# A minibinder against a Profftella thioredoxin domain protein

## The binding surface

Our starting design was a helical minibinder of 79 residues, seated against a loop-rich patch of a thioredoxin domain protein from Profftella.

Target sequence: MTFLKLNKNNKNNLKLAILQKKWIIACLCARWCDNCRKYKINFFKLSQRYLKYYFVWIDIEDQYHIIGDFDINNFPTLLIQYGNKVLFFGEVESKISLTEFIFNNIYQKNKELNSNFLLEKENKFWQKNIELSFRLNKNYL

Starting binder: MPEEGERINTLEDLIKVLIEEARKKGLSDEEIEKIVEYFIEFLKKQGIANLDKISENGMTRFTIRIILRKLVRKLRAAQ

Co-folded model of the target and the binder:
């Protein structure tokens, strides 16, 4: 388990976690966003309760070269991967209880099913455009 | 890239940059007025009620372009 605030020095740690097929719970936020400030505290507390997940905090102002063309409507935005498979990308309305519900539900379903089942429908767009190891290798500057 | 990383700290300056970027994309004056409305709504949804909070943490021109792209899609969908 780890909590990671993504930066230049630790992006390889995230790449490795994805290669190791860890569960990735990433939050996309901006420091100017008041909803993000309260949510970040609770997101960190959540990471201490769920030691098997790799929690990642991504500030879009710091990581604009990675995030460049993400279609984000509001912050906070939650991104869940199992390894390199994107299982959720969406807004959580600053509600940590919704975040907790979402990843627990996805985790339980994935435990019972092959991961391929969870990639149907709009997941192809996520897989091509949103997936973090893909984004970490691109430069949008 | 100082222009891309420069923090824009007040609502007035954020709107000036937004309008500048919108004009570069070829939006009409009427479209720009709607974009400014959408931008203010977007900021309110983020919980920003006070210009002082914006000034401390600021927004980059790069982020304004990302937001503008989203707002233009919203404008086109409403037409």
């Amino acid at each position: 388990m780890t909590f990671l605030k993504l930066n230049k020095n630790n992006k390889n740690n995230l790449k490795l976690a994805i290669l190791q097929k860890k569960w990735i719970i990433a939050c996309l936020c901006a420091r100017w966003c008041d909803n993000c400030r309260k949510y970040k505290i609770n997101f960190f507390k959540l990471s201490q309760r769920y030691l098997k997940y790799y929690f990642v905090w991504i500030d879009i102002e710091d990581q604009y070269h990675i995030i460049g063309d993400f279609d984000i409507n509001n912050f906070p935005t939650l991104l869940i991967q199992y390894g390199n498979k994107v299982l959720f990308f969406g807004e959580v309305e600053s509600k940590i209880s919704l975040t907790e519900f979402i990843f627990n539900n996805i985790y339980q379903k994935n435990k019972e099913l092959n991961s391929n089942f969870l990639l149907e429908k709009e997941n192809k767009f996520w897989q091509k455009n949103i997936e973090l190891s893909f984004r970490l290798n691109k430069n949008y500057l | 890239m100082p222009e891309e990383g420069e923090r824009i700290n007040t609502l007035e300056d954020l709107i000036k940059v937004l309008i500048e970027e919108a004009r570069k994309k070829g939006l009409s004056d009427e479209e720009i007025e709607k974009i400014v409305e959408y931008f203010i709504e977007f900021l309110k949804k983020q919980g920003i009620a006070n210009l002082d909070k914006i000034s401390e943490n600021g927004m980059t021109r790069f982020t304004i372009r990302i937001i503008l792209r989203k707002l233009v899609r919203k404008l086109r969908a409403a037409q």

The binder's second helix and the loop after it gathered around the target's Trp32, while its third helix ran from target Glu61 past Tyr64 to Asp71 and Asn73. Every structure and binding effect here came from computation, and none was measured. Each mutant was made from the best design so far, the incumbent, and compared with it. Mutations always refer to the binder.

## Around the target's Trp32 and Glu61

The first mutant, T63N, changed a third-helix threonine that lay against target Trp32 and Glu61 and hydrogen-bonded to the glutamate. Predicted binding was far weaker. The mutant could not be placed reliably on the target. Asparagine can also form hydrogen bonds, so its longer reach and different shape may have been the trouble.

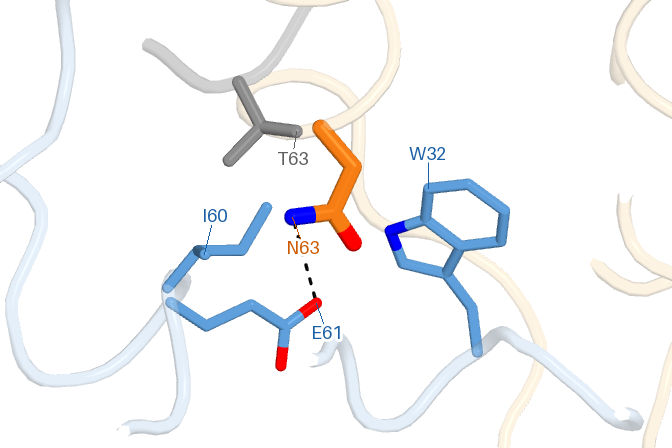
T63N is shown with the old side chain in gray, the new one in orange, and target Trp32, Ile60 and Glu61 in blue. Each close-up shows one of several predicted models, with close polar atoms joined by dashes; the text goes by what most predictions agree on, which may be fewer bonds.

Next came Q46L/N57D/R73I. Binder Gln46 had touched target Trp32 and Cys33 and hydrogen-bonded with Asp34, Asn35, Asn74 and Phe75; Asn57 had met target Arg31, and Arg73 had formed a salt bridge with target Asp71. The combination was predicted to diminish binding. No dependable pose emerged, though leucine and isoleucine plainly lacked the polar groups behind the old side-chain bonds.

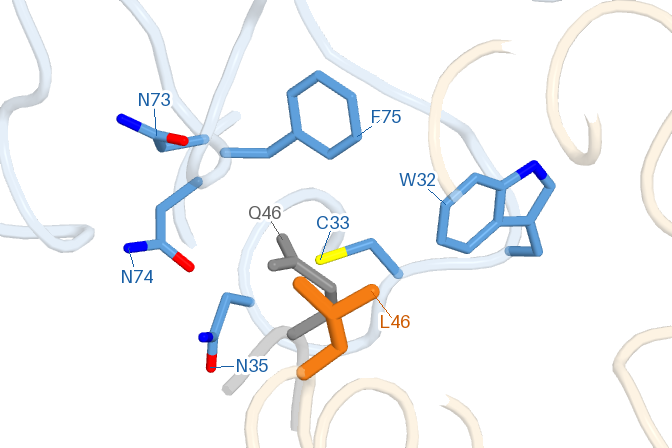
Q46L appears among target Trp32, Cys33, Asn35, Asn73, Asn74 and Phe75.

F42D/M59F/K70R replaced two neighbors of target Trp32, along with a lysine resting on target Ile72 and Asn73. This gave much weaker predicted binding and an uncertain placement. A carboxylate beside the tryptophan's greasy ring was a plausible cause, although any of the mutations could have contributed.

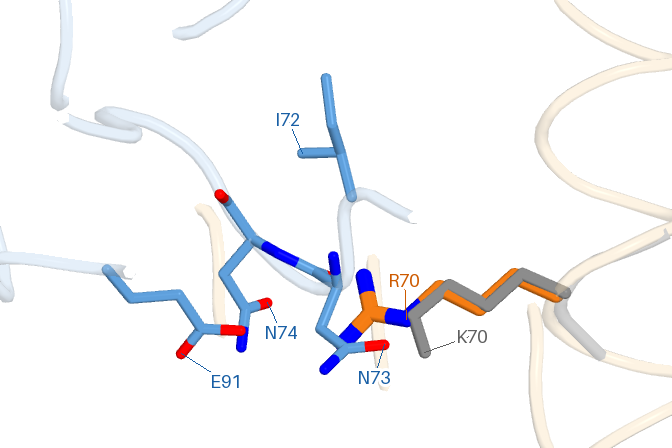
K70R is laid onto the earlier pose beside target Ile72, Asn73, Asn74 and Glu91.

F42Y/K45S/K70Y revisited binder Phe42, on target Trp32, and Lys70, on target Ile72 and Asn73, and added Lys45, whose backbone bonded to target Asn35. Predicted binding came out weaker. Binder Tyr42 kept the tryptophan contact and bonded to the backbone of target Asn73, Ser45 preserved its backbone bond, and Tyr70 leaned on that same Asn73. These reasonable-looking contacts did not explain the decline.

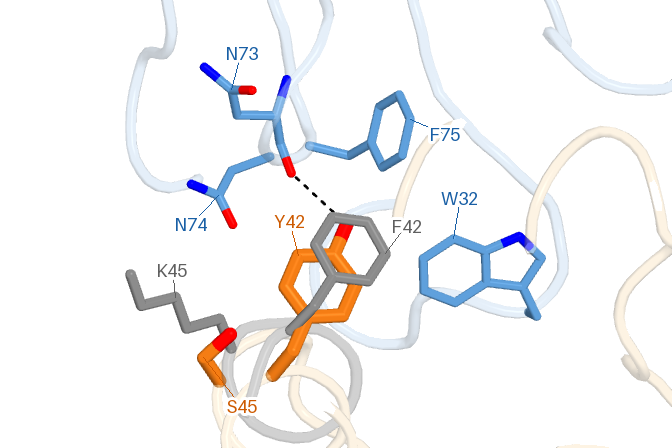
F42Y/K45S is shown with target Trp32, Asn73, Asn74 and Phe75.

In Q46W/G47R/F62Y, the old residues were the extensively hydrogen-bonded glutamine, a glycine grazing target Asp34 and Asn35, and a phenylalanine against target Tyr64 and Gly68. Together they were predicted to diminish binding when replaced. Each new residue found a hydrogen bond: Trp46 to the backbone of target Asn73, Arg47 to target Asn35, and Tyr62 to the backbone of target Gly68. But the backbone pairing with target Asp34 and Asn35 disappeared, perhaps outweighing those gains.

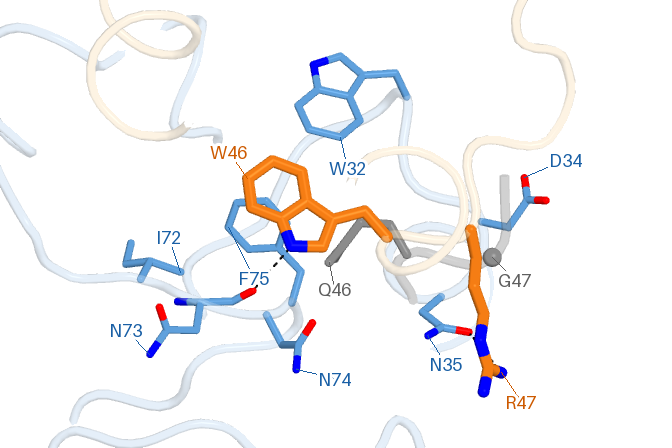
Q46W/G47R appears with target Trp32, Asp34, Asn35 and the stretch from Ile72 to Phe75.

F42L/A49T/F62H altered the binder's ring on target Trp32, an alanine just reaching target Asp34, and the ring on target Tyr64 and Gly68. Predicted binding weakened, and the starting design remained the incumbent. With no trustworthy pose to inspect, the loss of two broad hydrophobic surfaces was only a possible explanation.

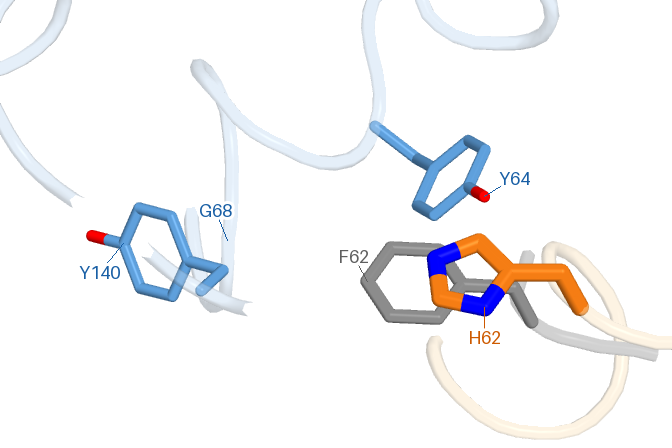
F62H is drawn near target Tyr64, Gly68 and Tyr140.

G5N/T63S/K70Y changed a glycine with no steady contact, the threonine on target Trp32 and Glu61, and the lysine on target Ile72 and Asn73. It was predicted to boost binding greatly, and all three mutations passed into the new incumbent. Binder Ser63 hydrogen-bonded to both Trp32 and Glu61, Asn5 brushed target Tyr64, and Tyr70 rested on target Asn73. Elsewhere, binder Arg7 gained a salt bridge to target Glu61, while Phe42 and Phe62 reached target Phe75 and Ile60, respectively. Shedding threonine's methyl group may have let the hydroxyl settle better, but the serine was never tested alone.

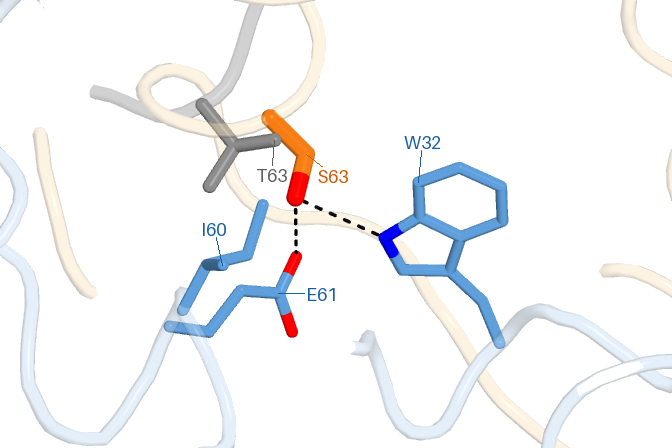
T63S is shown beside target Trp32, Ile60 and Glu61.

## The third helix and the loop before it

G47E/S63A/I67T changed the glycine near target Asp34 and Asn35, the serine bonded to target Trp32 and Glu61, and binder Ile67, which also touched Trp32. Predicted binding fell sharply, and the complex had no well-defined arrangement. Possible reasons included the missing serine hydroxyl, poorer hydrophobic cover for the tryptophan, and a new negative charge near target Asp34.

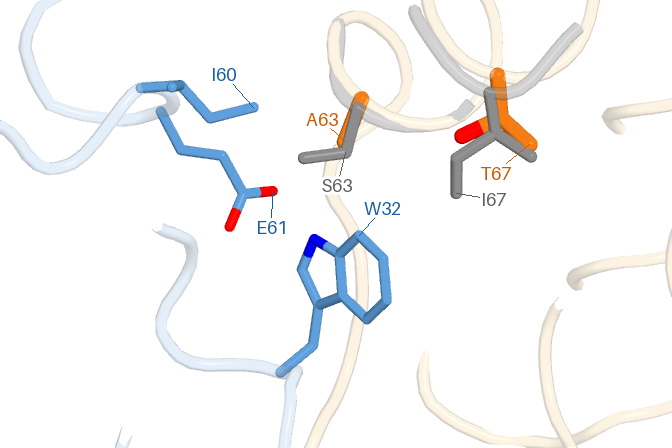
S63A/I67T appears with target Trp32, Ile60 and Glu61.

Before M59F/R69A/Y70R, binder Met59 had touched target Trp32, Arg69 had bonded to the backbone of target Asp69 and paired with Asp71, and Tyr70 had covered target Asn73. The mutant was predicted to bind more weakly. Its pose shifted, with Phe59 still on the tryptophan and Arg70 bonding to the backbones of target Phe70 and Ile72. Binder Ala69 had no steady partner and Arg7 lost its bridge to target Glu61, so poorer charge pairing may have contributed.

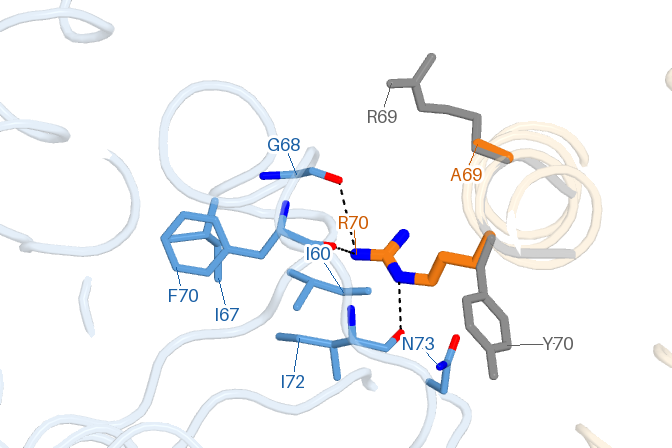
R69A/Y70R is shown near target Gly68, Phe70, Ile72 and Asn73, with the old binder laid onto the new pose.

R7H/G58R/Y70F involved the arginine that bridged to target Glu61 beside Arg31, a glycine skimming target Trp32, and the tyrosine on target Asn73. The predicted loss of binding was large. Binder Phe70 kept the asparagine contact, but His7 and Arg58 scarcely reached the target. With the salt bridge gone and binder Ser63 no longer pressed against Glu61, a looser hold on that glutamate was a likely factor.

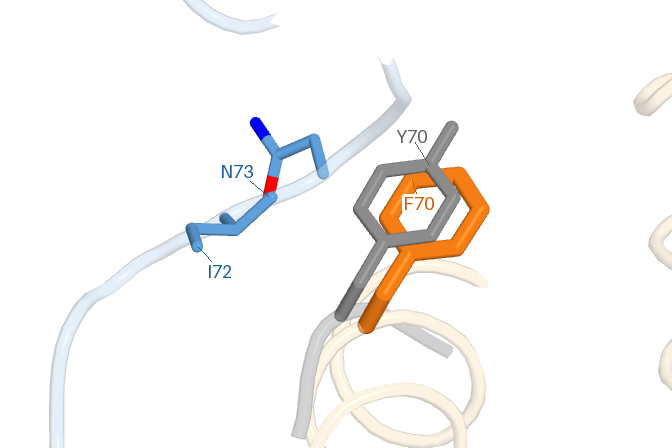
Y70F is drawn beside target Ile72 and Asn73.

F42L/G47Y/I48H replaced the binder's ring on target Phe75 and two loop residues in glancing contact around target Trp32, Asp34 and Asn35. These mutations were predicted to diminish binding severely. The binder moved, and although His48 bonded to target Asp34, Leu42 and Tyr47 only grazed the tryptophan. Binder Lys45 and Gln46 lost their bonds to target Asn35, and Gln46 also let go of Asn74, suggesting that an anchor had been displaced.

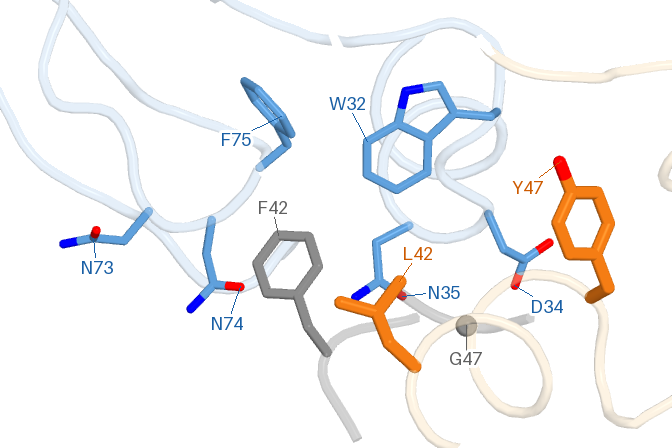
F42L/G47Y appears among target Trp32, Asp34, Asn35, Asn73, Asn74 and Phe75.

I48A/T60V/F62I changed an isoleucine at the fringe of target Trp32 and Asp34, a threonine bonded to target Glu61, and the phenylalanine nestled among target Ile60, Tyr64, Ile67 and Gly68. Much weaker predicted binding followed. Binder Ala48 hardly met the target, Val60 kept the backbone bond to Glu61 but lacked the hydroxyl bond, and Ile62 reached only Tyr64. Both polar and hydrophobic losses probably mattered.

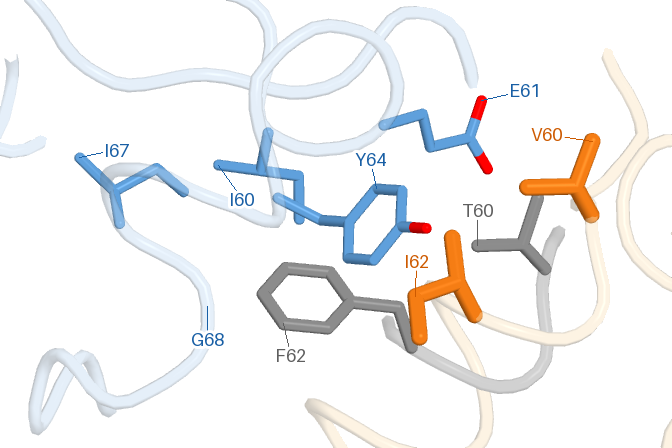
T60V/F62I is shown with target Ile60, Glu61, Tyr64, Ile67 and Gly68.

The single mutation I67A shortened the binder isoleucine lying against target Trp32. It was predicted to diminish binding. Alanine made no lasting contact, and binder Arg69 lost its salt bridge to target Asp71. The larger side chain seemed to help both in covering the tryptophan and in seating the helix.

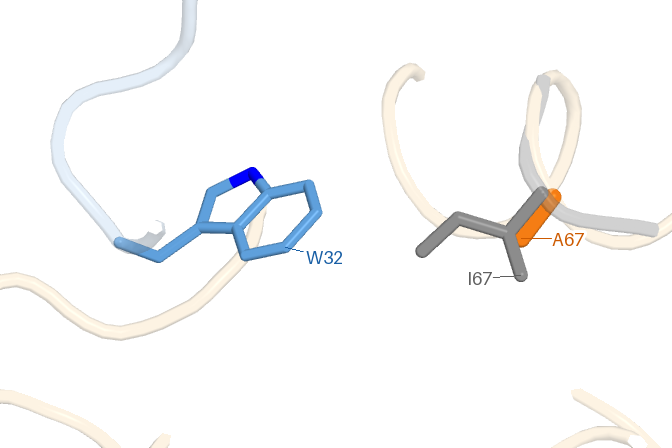
I67A is drawn next to target Trp32.

## The binder's amino terminus

M1S exchanged the binder's first residue, a methionine that only brushed target Tyr64. Predicted binding was stronger, and this mutant became the incumbent, carrying G5N/T63S/K70Y with it. The serine made no steady contact with the target, so the interface offered no clear explanation for the gain.

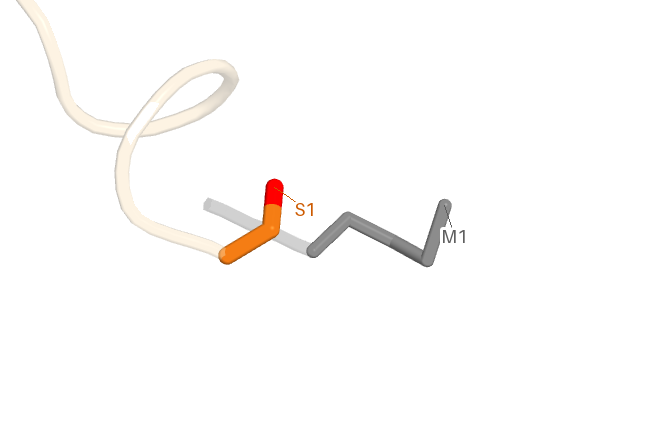
M1S is shown with no target residue close enough to be drawn.

## The target's loop at Asp71 and Asn73

Y70N put a small amide in place of the binder's ring on target Asn73. That alone was predicted to diminish binding greatly. Binder Asn70 still touched Asn73 and even bonded to the backbone of target Ile72. However, binder Arg69 lost its bridge to target Asp71, Phe42 left target Phe75, and Ser55 lost a bond to target Arg37. The tyrosine's bulk may have supported the seating of the wider interface.

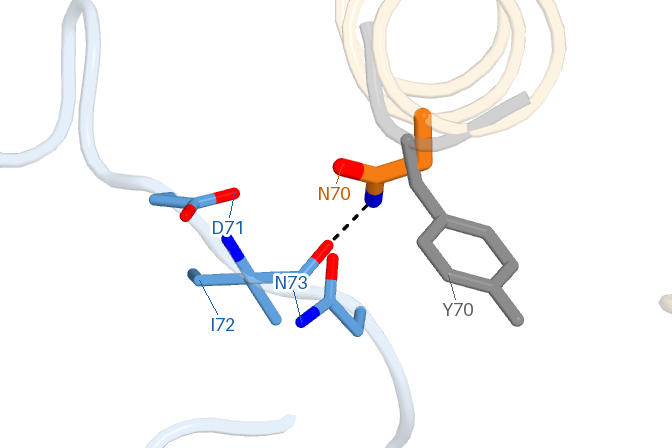
Y70N appears beside target Asp71, Ile72 and Asn73.

F42T/E56Y/R73A changed the phenylalanine on target Phe75, a glutamate against target Arg31, and the arginine that paired with target Asp71 and bonded to Asn73. Binding was predicted to be far weaker. No convincing pose was found. Removing an aromatic contact and a salt bridge together could have accounted for this, though their shares could not be separated.

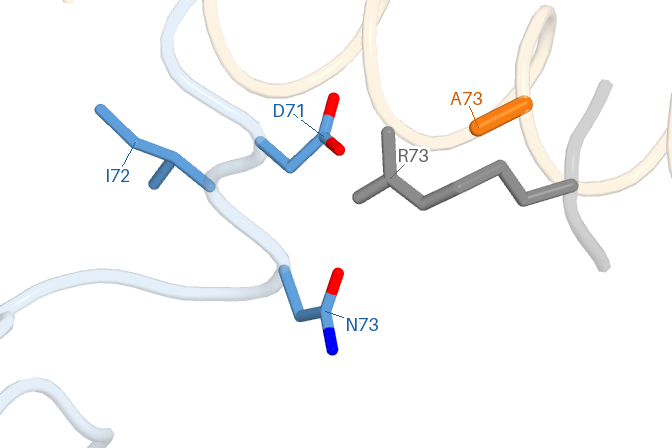
R73A is laid onto the earlier pose near target Asp71, Ile72 and Asn73.

## From the target's Asp34 across to Ile60 and Glu61

S55W replaced a binder loop serine that hydrogen-bonded to target Asp34 and Arg37. The result was weaker predicted binding. The new tryptophan found no steady partner, and neighboring Glu56 lost its contact with target Arg31. A small hydroxyl apparently suited this charged edge better than a bulky ring.

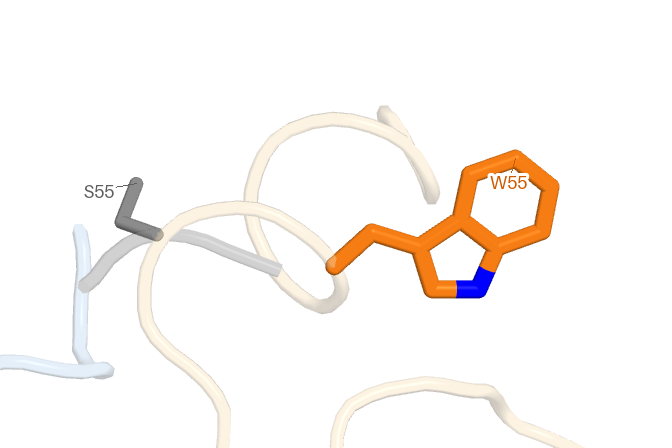
S55W is shown with the old binder laid onto the new pose and no target residue near enough to draw.

With I66M, a branched binder side chain touching target Ile60 became a longer, more flexible one. Predicted binding declined. Methionine kept that contact and also reached target Ile72, but binder Phe42 traded target Phe75 for Trp32, and Ser55 lost its bonds to target Asp34 and Arg37. The extra reach may have come at the expense of fit elsewhere.

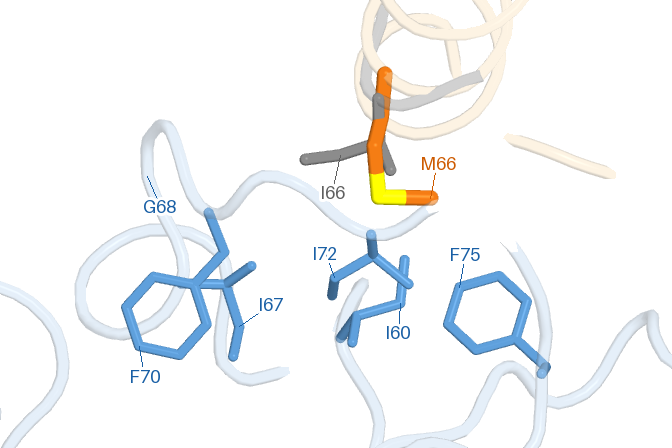
I66M appears among target Ile60, Ile67, Gly68, Phe70, Ile72 and Phe75.

R7K/G47T/T60K altered two partners of target Glu61, the salt-bridging arginine and the hydrogen-bonding threonine, plus the glycine near target Asp34 and Asn35. The set was predicted to diminish binding steeply, and the binder's position was left unresolved. Lysine's charge complements glutamate, so the result hinted that geometry mattered too, although replacing the flexible glycine could also have been responsible.

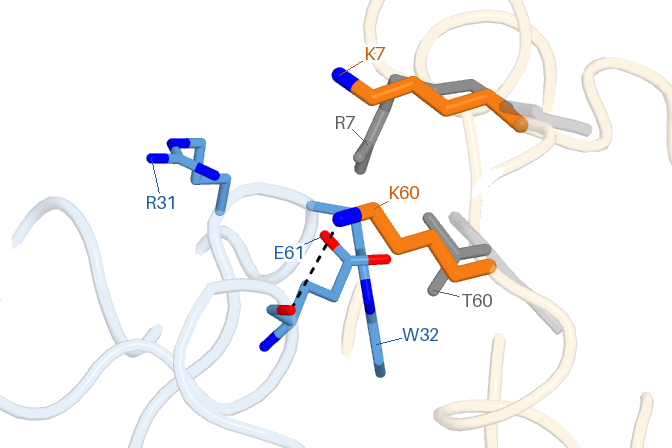
R7K/T60K is shown with target Arg31, Trp32 and Glu61.

## The whole interface

The best design overall carried M1S/G5N/T63S/K70Y. Its interface was modelled with confidence, and its predicted binding was far stronger than that of the starting design.

Final binder: SPEENERINTLEDLIKVLIEEARKKGLSDEEIEKIVEYFIEFLKKQGIANLDKISENGMTRFSIRIILRYLVRKLRAAQ

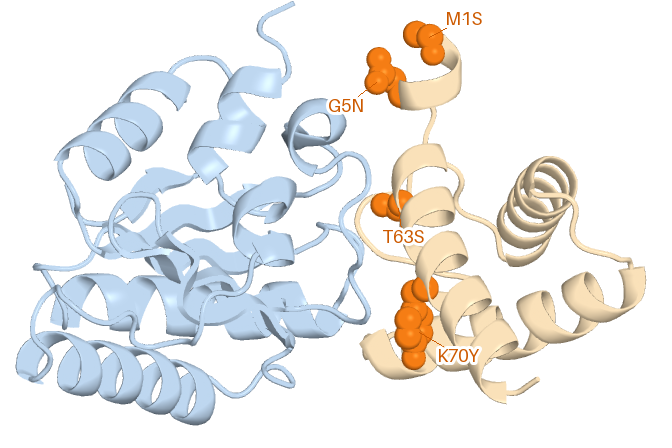
The final complex is shown with the target in pale blue, the binder in pale orange, and the M1S/G5N/T63S/K70Y side chains as orange spheres.

So what did this target want? At the center, the predictions favored hydrophobic cover for target Trp32, supplied by binder Met59 and Ile67, and well-placed polar partners for target Glu61, supplied by Arg7, Thr60 and Ser63. A small hydroxyl seemed to suit binder position 63, although serine arrived with other mutations. Binder Gln46, next to Gly47, held the target's Asp34 and Asn35 through its backbone and Asn74 through its side chain.

Around that center, the favored design placed aromatic rings at binder positions 42, 62 and 70, against target Phe75, the patch around Tyr64, and Asn73, respectively. It kept a branched hydrophobe at 66, a small polar residue at 55, and arginines at 69 and 73 facing target Asp71. Serine was also preferred to methionine at position 1, for no evident reason at the interface.

Single mutations argued most directly against asparagine at binder position 63 or 70, alanine at 67, tryptophan at 55 and methionine at 66. Combined mutations suggested, less certainly, avoiding the loss of Gln46, Thr60, the aromatic rings or the salt bridges. Several mutants gained a local contact while giving up others and were predicted to bind more weakly, so the predictions generally favored side chains that fitted their own site while keeping the rest of the interface engaged.